Substitutions in a nanobody directed at a DtxR family regulator

The surface covered by this nanobody was helical, with hydrophobic side chains lying among charged and polar ones. It belonged to a DtxR family transcriptional regulator from a Clostridiales bacterium.

Target sequence: MKIREAVENYLEKIYIEIHKKGKVRQADICSAMHYSRPTVSIMLRDLRDKGYIHIDEKGFLSLTEKGTEIAGRVFERHCIIAAVLMFWGVTEETAMEDACKIEHDISDESFESIRKYYQNIKKCNHTDKMQ

Starting nanobody: QVQLQESGGGLVQPGGSLRLSCAASGDNYYLLSIGWYRQAPGHQRELVAVKYLSYPPQYTESVKGRFTISRDNARKMVYLQMNSLKPEDTAVYYCNADIISFSYDHFRFGDYWGQGTQVTVSS

The predicted pose of the binder on its target:
């Protein structure tokens, strides 16, 4: 579980950084995750060898289809949890940080209940549009 | 910056069909949900159909079996196919999206609405 969590965290971070910056290198991941270059280098090589990422001739990272599917699913779950936390008054930055921790520690059943709650909140808010 | 633009509204006879389109423009965003709401004069806005990510779409009961929401991620489009239209379907139809915008340091959650497109079903 903790090893899969680490793989998912790296893939999600790469996904996020690509959306933020467009072009992403190992140094960007080191900065974003606050890990040493040797630690990140080992993990990125492992992810490449397992077919989750590509590293081009200039050192730019991209996600494979396999990597994108995992990163996208993890990101969706984190965003739904964060949205509920924000509805309760948590700031955007804190909500995203805490959603990452929460997602890794809860069951699929609990996540599905949170997702349904989010969908119900959105429906209720949008059907009674105030001025 | 994300903008939603609806199209496809118009006048149609009862039993007819229309297809509404919603284009989401902009870069560096992720769609959490996208859907359609409608509002008739003197009524509250109501849900019609919504698509959340990879989950099955949800419909209000009065349109089930007649309306179909679909999403084209490559073109950043969402569609509402409306079949067997009835006079009670007459309303302004709004596209709505929950969006995450990316910036260098943060995520920004946003709730965006289009300006609406009129659908009129009358003899």
């Amino acid at each position: 579980m903790k090893i899969r969590e680490a793989v998912e965290n790296y893939l999600e971070k790469i996904y996020i950084e690509i959306h933020k910056k467009g072009k992403v290198r190992q140094a960007d991941i080191c900065s974003a995750m606050h890990y040493s270059r040797p630690t990140v280098s080992i993990m990125l090589r492992d992810l490449r060898d397992k077919g989750y990422i590509h590293i081009d001739e200039k050192g730019f990272l991209s996600l494979t289809e396999k990597g994108t599917e995992i990163a996208g699913r993890v990101f969706e779950r984190h965003c739904i949890i964060a949205a509920v936390l924000m509805f309760w008054g948590v700031t955007e930055e804190t909500a995203m940080e805490d959603a990452c921790k929460i997602e890794h520690d809860i069951s699929d059943e609990s996540f599905e209940s949170i997702r349904k709650y989010y969908q119900n909140i959105k429906k209720c808010n949008h059907t009674d549009k105030m001025q | 910056q994300v903008q939603l633009q609806e199209s496809g509204g118009g006048l149609v006879q009862p039993g007819g069909s229309l297809r509404l389109s919603c284009a989401a423009s902009g870069d560096n965003y992720y769609l959490l949900s996208i859907g359609w709401y409608r509002q008739a004069p003197g009524h509250q806005r109501e849900l019609v159909a919504v698509k959340y990510l990879s989950y099955p779409p949800q419909y209000t009961e009065s349109v089930k079996g007649r309306f179909t929401i679909s999403r084209d991620n490559a073109r950043k489009m969402v569609y509402l196919q409306m079949n067997s239209l009835k006079p009670e379907d007459t309303a302004v139809y709004y596209c709505n999206a929950d969006i995450i915008s990316f910036s260098y340091d943060h995520f920004r959650f946003g709730d965006y609405w289009g300006q609406g497109t009129q659908v009129t079903v009358s003899s």

Residues are numbered sequentially along each chain, without an antibody numbering scheme. At the start, CDR1 lay against target Phe75 and Cys79, and CDR2 reached from Glu76 to the helix bearing Arg115 and Gln119. CDR3 spread across target Ile16, Met96 and Lys122, while the framework met Lys123 and His126.

All structures and binding changes were computed, and none was measured experimentally. Each candidate was made from the best design up to that point, called the parent.

1. Ser54 to Thr, in CDR2, was predicted to improve binding. Serine had only grazed target Glu76, whereas threonine hydrogen-bonded to it through both backbone and side chain and rested against target Arg73. The added methyl group may have helped seat the loop while preserving the hydroxyl. This candidate became the parent.

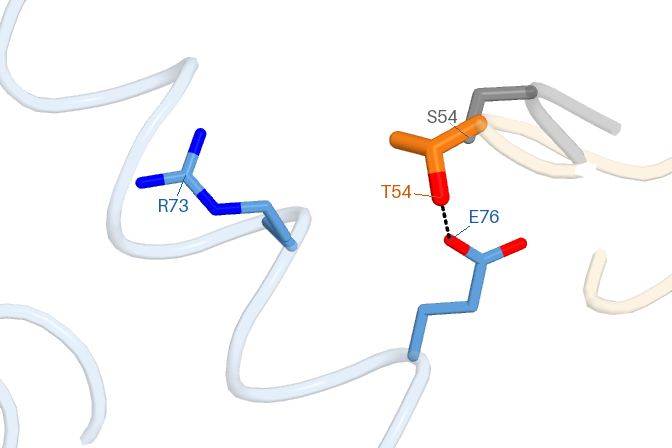
Ser54 to Thr beside target Arg73 and Glu76, with the old side chain gray, the new one orange and target residues blue. The close-ups each come from a single predicted structure, whose polar contacts are dashed; some don't hold up in repeat predictions, and the text doesn't count them.

2. Phe102 to Ser, in CDR3, gave a poorer predicted binder. The ring had covered target His19 and Phe75, and serine found no lasting partner. Binder Tyr30 picked up His19, but that apparently did not replace the lost packing.

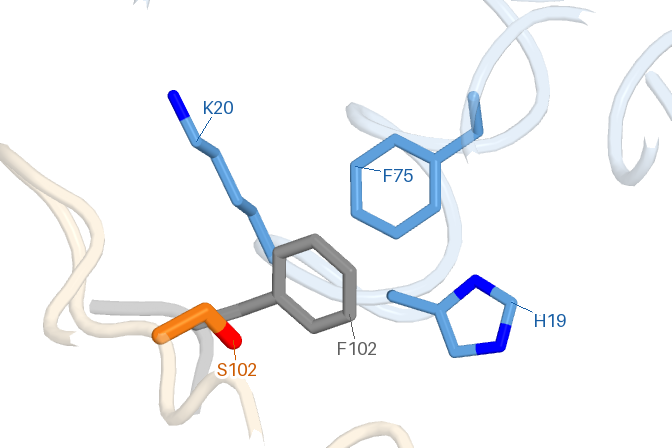
Phe102 to Ser, with target His19, Lys20 and Phe75.

3. Asn96 to Trp and Phe109 to Met, both in CDR3, underperformed in silico. Tryptophan leaned on target His126, which asparagine had only brushed. Methionine kept target Ala83 and Met86 but gave up Cys79, Ala82, Glu92 and Met96. Poorer coverage of this largely hydrophobic patch was a plausible cause, although neither substitution was tested alone.

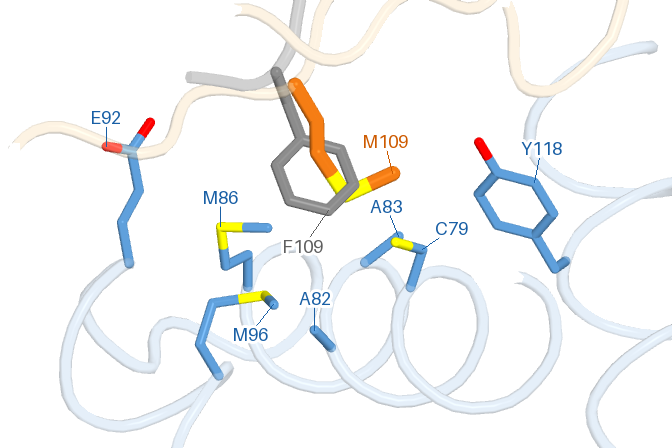
Phe109 to Met, with target Cys79, Ala83, Met86, Glu92 and Met96.

4. With Phe107 to Asn, in CDR3, the modelled interaction got weaker. Phenylalanine had nestled against target Ile16, Lys20 and Met96, while asparagine made only glancing contact. A small polar amide was probably a poor match for these long or greasy side chains.

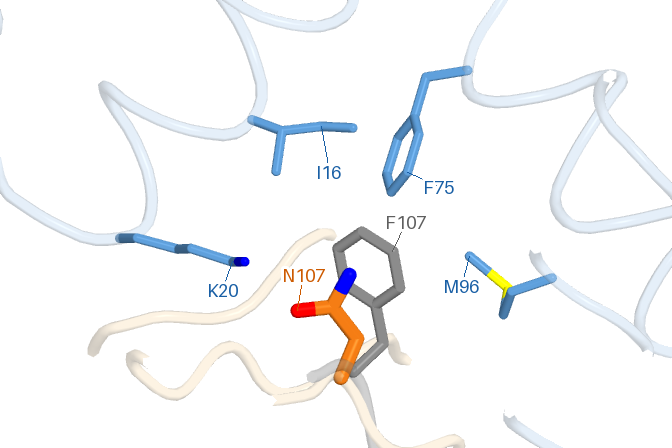
Phe107 to Asn among target Ile16, Lys20, Phe75 and Met96.

5. Leu32 to Thr in CDR1, with Arg108 to Ser in CDR3, was predicted to be strongly deleterious. Leucine had reached target Glu76, Cys79 and Tyr118, and the shorter threonine held none of them. Position 108 hardly met target Glu92 before or after, so the contacts pointed toward position 32 without isolating it.

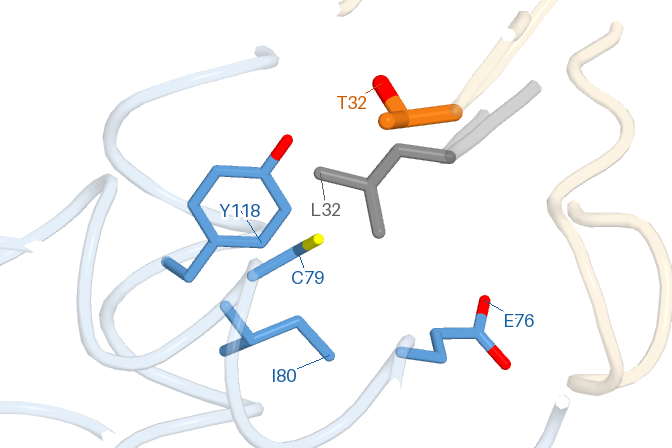
Leu32 to Thr, with target Glu76, Cys79, Ile80 and Tyr118.

6. Ser33 to Gly in CDR1, with Gln58 to Asn in CDR2, gave a far poorer predicted binder. In the parent, serine hydrogen-bonded to target Lys122 and glutamine skimmed target Gln119. The candidate could not be placed reliably on the target, leaving no trustworthy new contacts to explain the result.

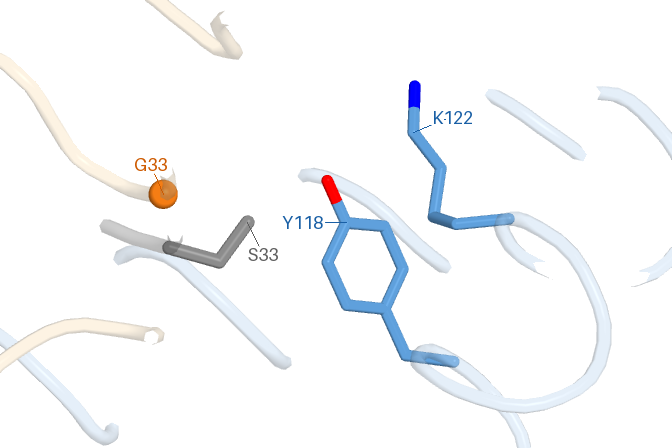
Ser33 to Gly, with target Tyr118 and Lys122.

7. Tyr30 to Ile, in CDR1, outperformed the parent in silico by a wide margin. Isoleucine retained target Tyr15 and Phe75 and exchanged Glu76 for His19. Binder Leu32 moved onto target Phe75, and binder Thr54 gained a backbone hydrogen bond to target Arg73. A compact hydrophobic residue may have let both loops settle more closely. This became the parent, carrying Ile30 and Thr54.

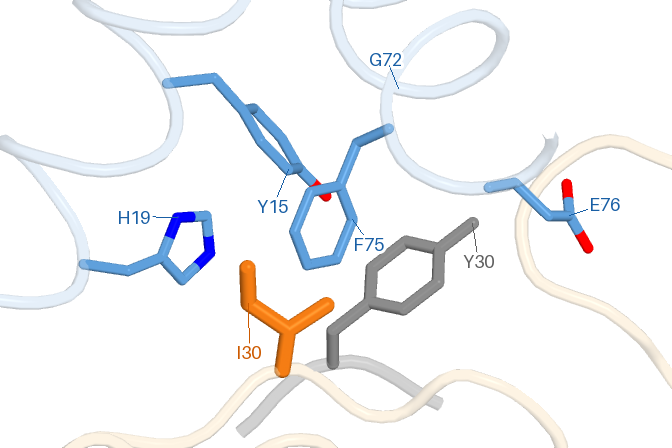
Tyr30 to Ile among target Tyr15, His19, Phe75 and Glu76.

8. Ser33 to Tyr, in CDR1, was predicted to impair binding severely. The hydrogen bond to target Lys122 disappeared, and the ring scarcely engaged target Tyr118. Tyrosine also has a hydroxyl, but probably held it too far from the backbone to stand in for serine.

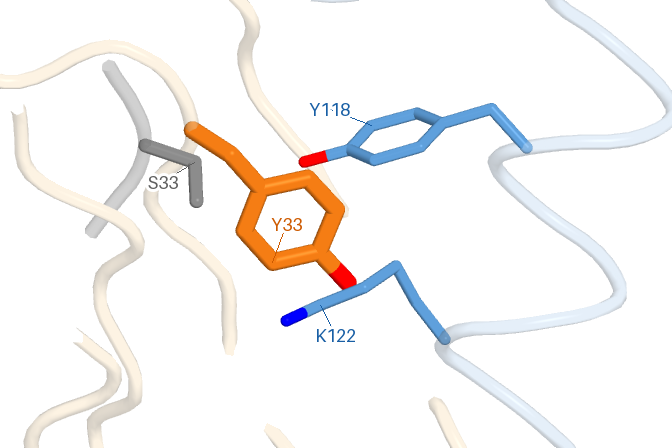
Ser33 to Tyr, with target Tyr118 and Lys122.

9. Tyr52 to Ser in CDR2, with Ile100 to Leu in CDR3, weakened the modelled interaction. Position 52 traded packing against target Gln119 and Lys122 for a hydrogen bond to Glu76. Leucine kept target Phe75 but lost Cys79. Either loss of packing could have been responsible.

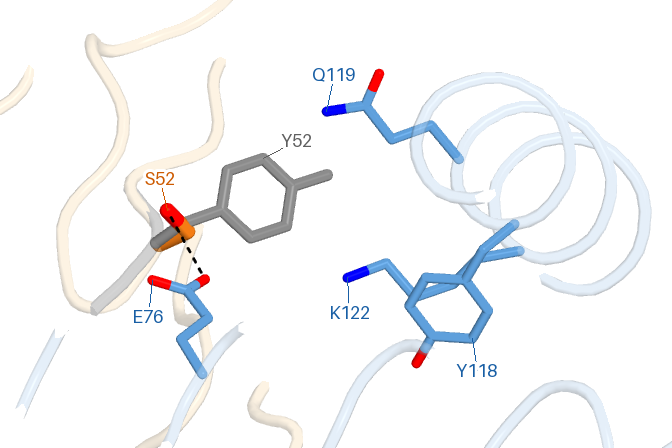
Tyr52 to Ser, with target Glu76, Tyr118, Gln119 and Lys122.

10. Leu53 to Val in CDR2, with Asp98 to Asn in CDR3, greatly underperformed in silico. Valine preserved the backbone hydrogen bond to target Glu76 but no longer lay against it or Gly72. Asparagine reduced the salt bridge with target Lys122 to a hydrogen bond, and the nanobody shifted. The two contributions could not be separated.

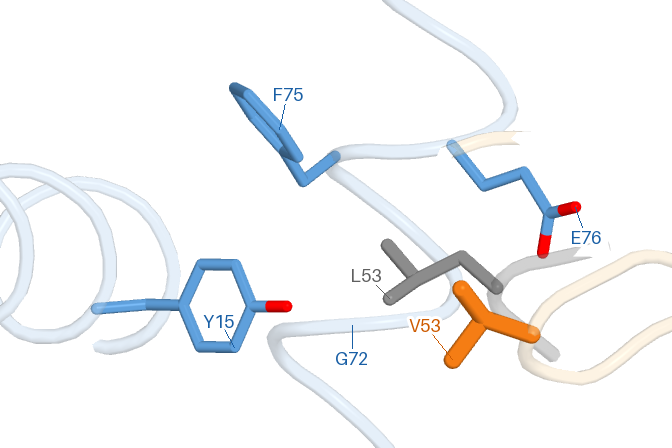
Leu53 to Val, with target Tyr15, Gly72, Phe75 and Glu76.

11. Ser33 to Arg in CDR1, with Tyr55 to Phe in CDR2, was predicted to be deleterious. Arginine lay along target Tyr118 and Lys122 without serine's hydrogen bond. Phenylalanine retained much of tyrosine's packing but lost target Arg73 and Arg77, along with the backbone hydrogen bond to Glu76. Lost polar contacts at either site may have mattered.

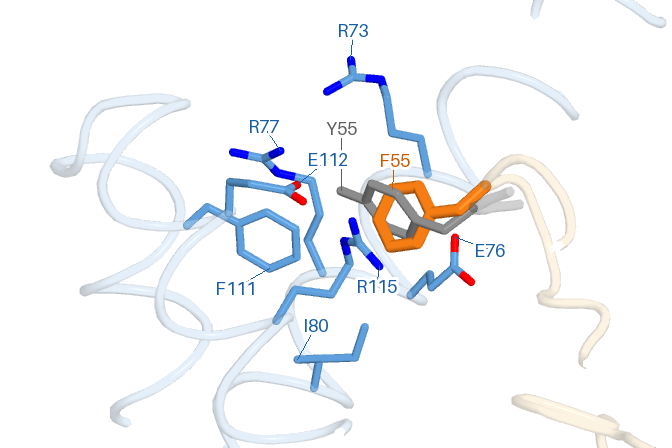
Tyr55 to Phe among target Arg73, Glu76, Arg77, Ile80, Phe111 and Arg115.

12. Gln58 to Asp, in CDR2, was predicted to be neutral. Faint contacts with target Gln119 and Lys123 gave way to a salt bridge with Lys123. The cost of stripping water from the charges may have offset their attraction. The parent was retained.

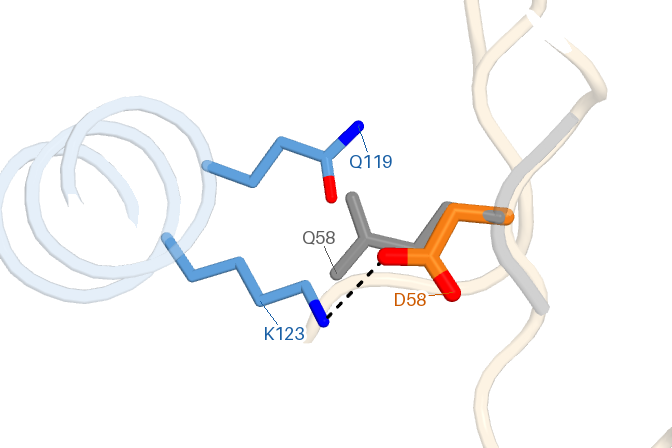
Gln58 to Asp, with target Gln119 and Lys123.

13. Asn96 to Arg, in CDR3, made the modelled interaction much weaker. Asparagine had hydrogen-bonded to target Lys122 and His126. Arginine bonded to target Gln119 instead and brought its positive charge close to Lys122. Repulsion and added bulk may both have driven the accompanying shift in the nanobody's position.

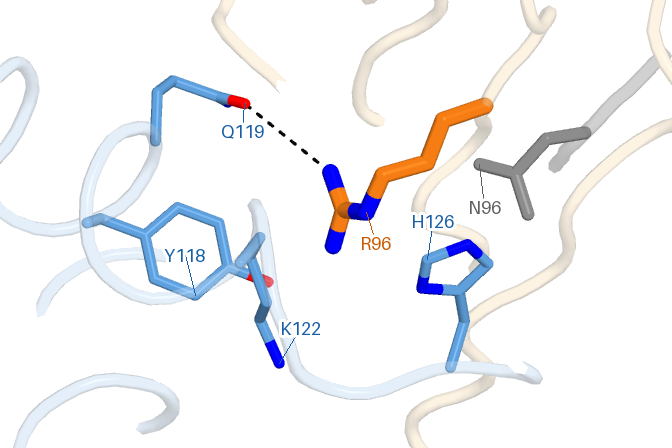
Asn96 to Arg, with target Tyr118, Gln119, Lys122 and His126.

14. Asp111 to Ser, in CDR3, was predicted to impair binding. The hydrogen bond to target His126 was lost, and serine only skirted the surrounding residues. The nanobody moved, and its Ser33 and Arg45 also lost hydrogen bonds, suggesting that the carboxylate had helped anchor this edge.

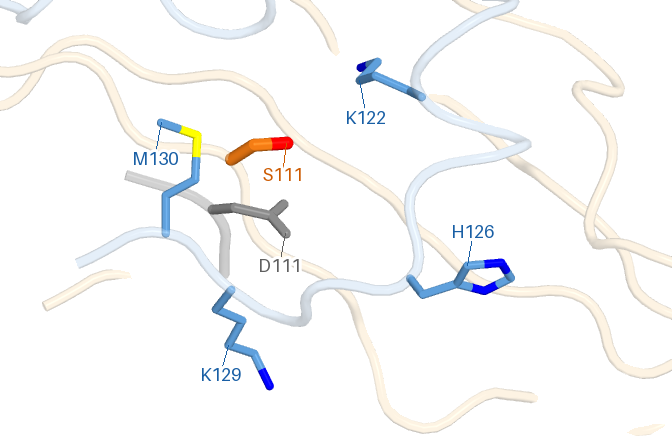
Asp111 to Ser, with target Lys122, His126, Lys129 and Met130.

15. Tyr55 to His, in CDR2, yielded a poorer predicted binder. Histidine stayed against target Glu76, Phe111 and Arg115 but no longer reached Arg73, Arg77 or Ile80. It bonded to Glu76 through its side chain and, like phenylalanine earlier, lost the backbone hydrogen bond there, which may have loosened the loop.

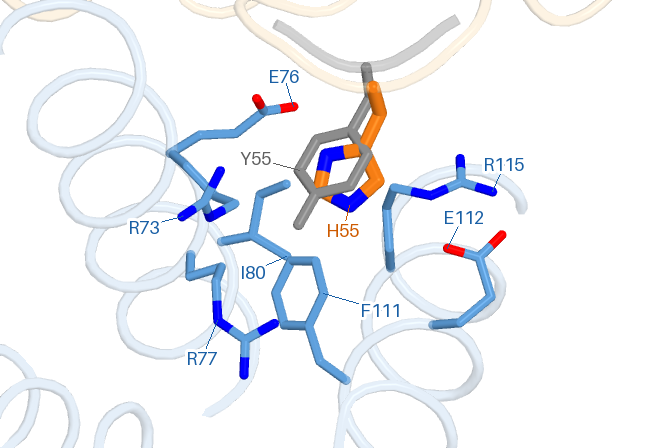
Tyr55 to His among target Arg73, Glu76, Arg77, Ile80, Phe111 and Arg115.

16. Leu53 to Pro, in CDR2, was predicted to be highly deleterious. Proline still touched target Glu76 but lost the backbone hydrogen bond to it and the packing against Gly72. Proline lacks an amide hydrogen and restricts the backbone, so it probably disrupted the loop's fit around this glutamate.

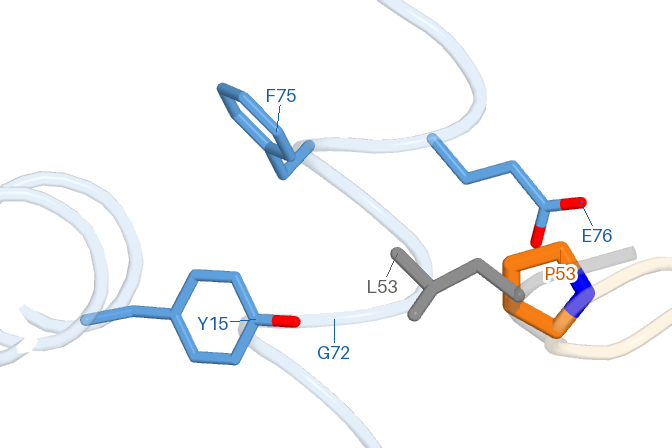
Leu53 to Pro, with target Tyr15, Gly72, Phe75 and Glu76.

17. Tyr55 to Ser and Gln58 to Asp, both in CDR2, were together predicted to be beneficial. Serine gave up most of the ring's packing, but kept the backbone hydrogen bond to target Glu76 and bonded to it through its hydroxyl too. Aspartate now formed a salt bridge with target Arg115, despite the like charge of nearby Glu112. Since Asp58 alone had been neutral, the gain appeared to need Ser55, which perhaps made room for the new pairing. Serine was never tried alone, and both substitutions were kept.

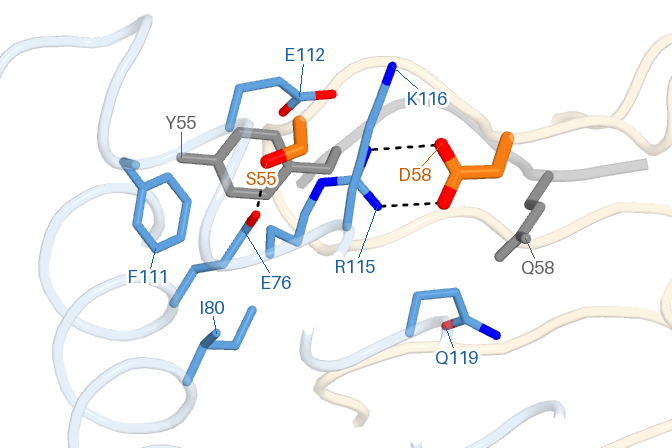
Tyr55 to Ser and Gln58 to Asp, with target Glu76, Glu112, Arg115 and Gln119.

Candidate 17 was the best design overall, combining Tyr30 to Ile, Ser54 to Thr, Tyr55 to Ser and Gln58 to Asp. It was a far better predicted binder than the start, and its interface was modelled with confidence.

Final nanobody: QVQLQESGGGLVQPGGSLRLSCAASGDNYILLSIGWYRQAPGHQRELVAVKYLTSPPDYTESVKGRFTISRDNARKMVYLQMNSLKPEDTAVYYCNADIISFSYDHFRFGDYWGQGTQVTVSS

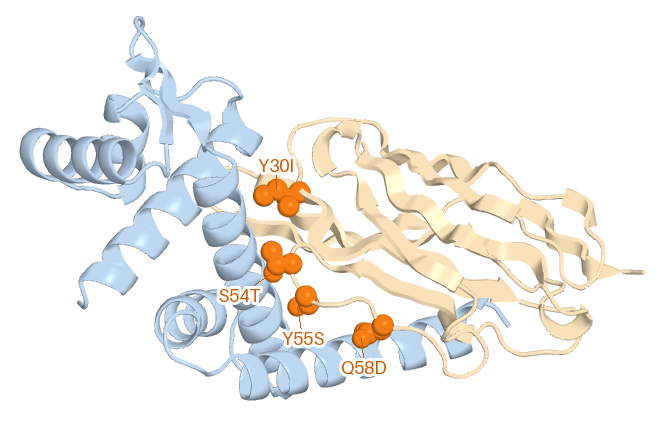
The whole final complex, with the target pale blue, the nanobody pale orange and side chains that differ from the start as orange spheres.

The predictions favored hydrophobic cover over the target surface running from Tyr15 and Ile16 through Phe75 and Cys79 to Met86 and Met96. On the binder, that meant isoleucine at 30 and phenylalanine at 102 and 107. Paired substitutions also suggested keeping Leu32, Tyr52, Ile100 and Phe109.

Around target Glu76, they favored a CDR2 rich in backbone and hydroxyl hydrogen bonds, with Leu53, Thr54 and Ser55, the last accompanied by Asp58 facing target Arg115. Near target Lys122 and His126, they favored short polar or acidic binder residues: Ser33, Asn96, Asp111 and, less certainly, Asp98. The changes to avoid were small polar replacements for the phenylalanines at 102 and 107, proline at 53, bulk at 33 or 96, and positive charge beside target Lys122.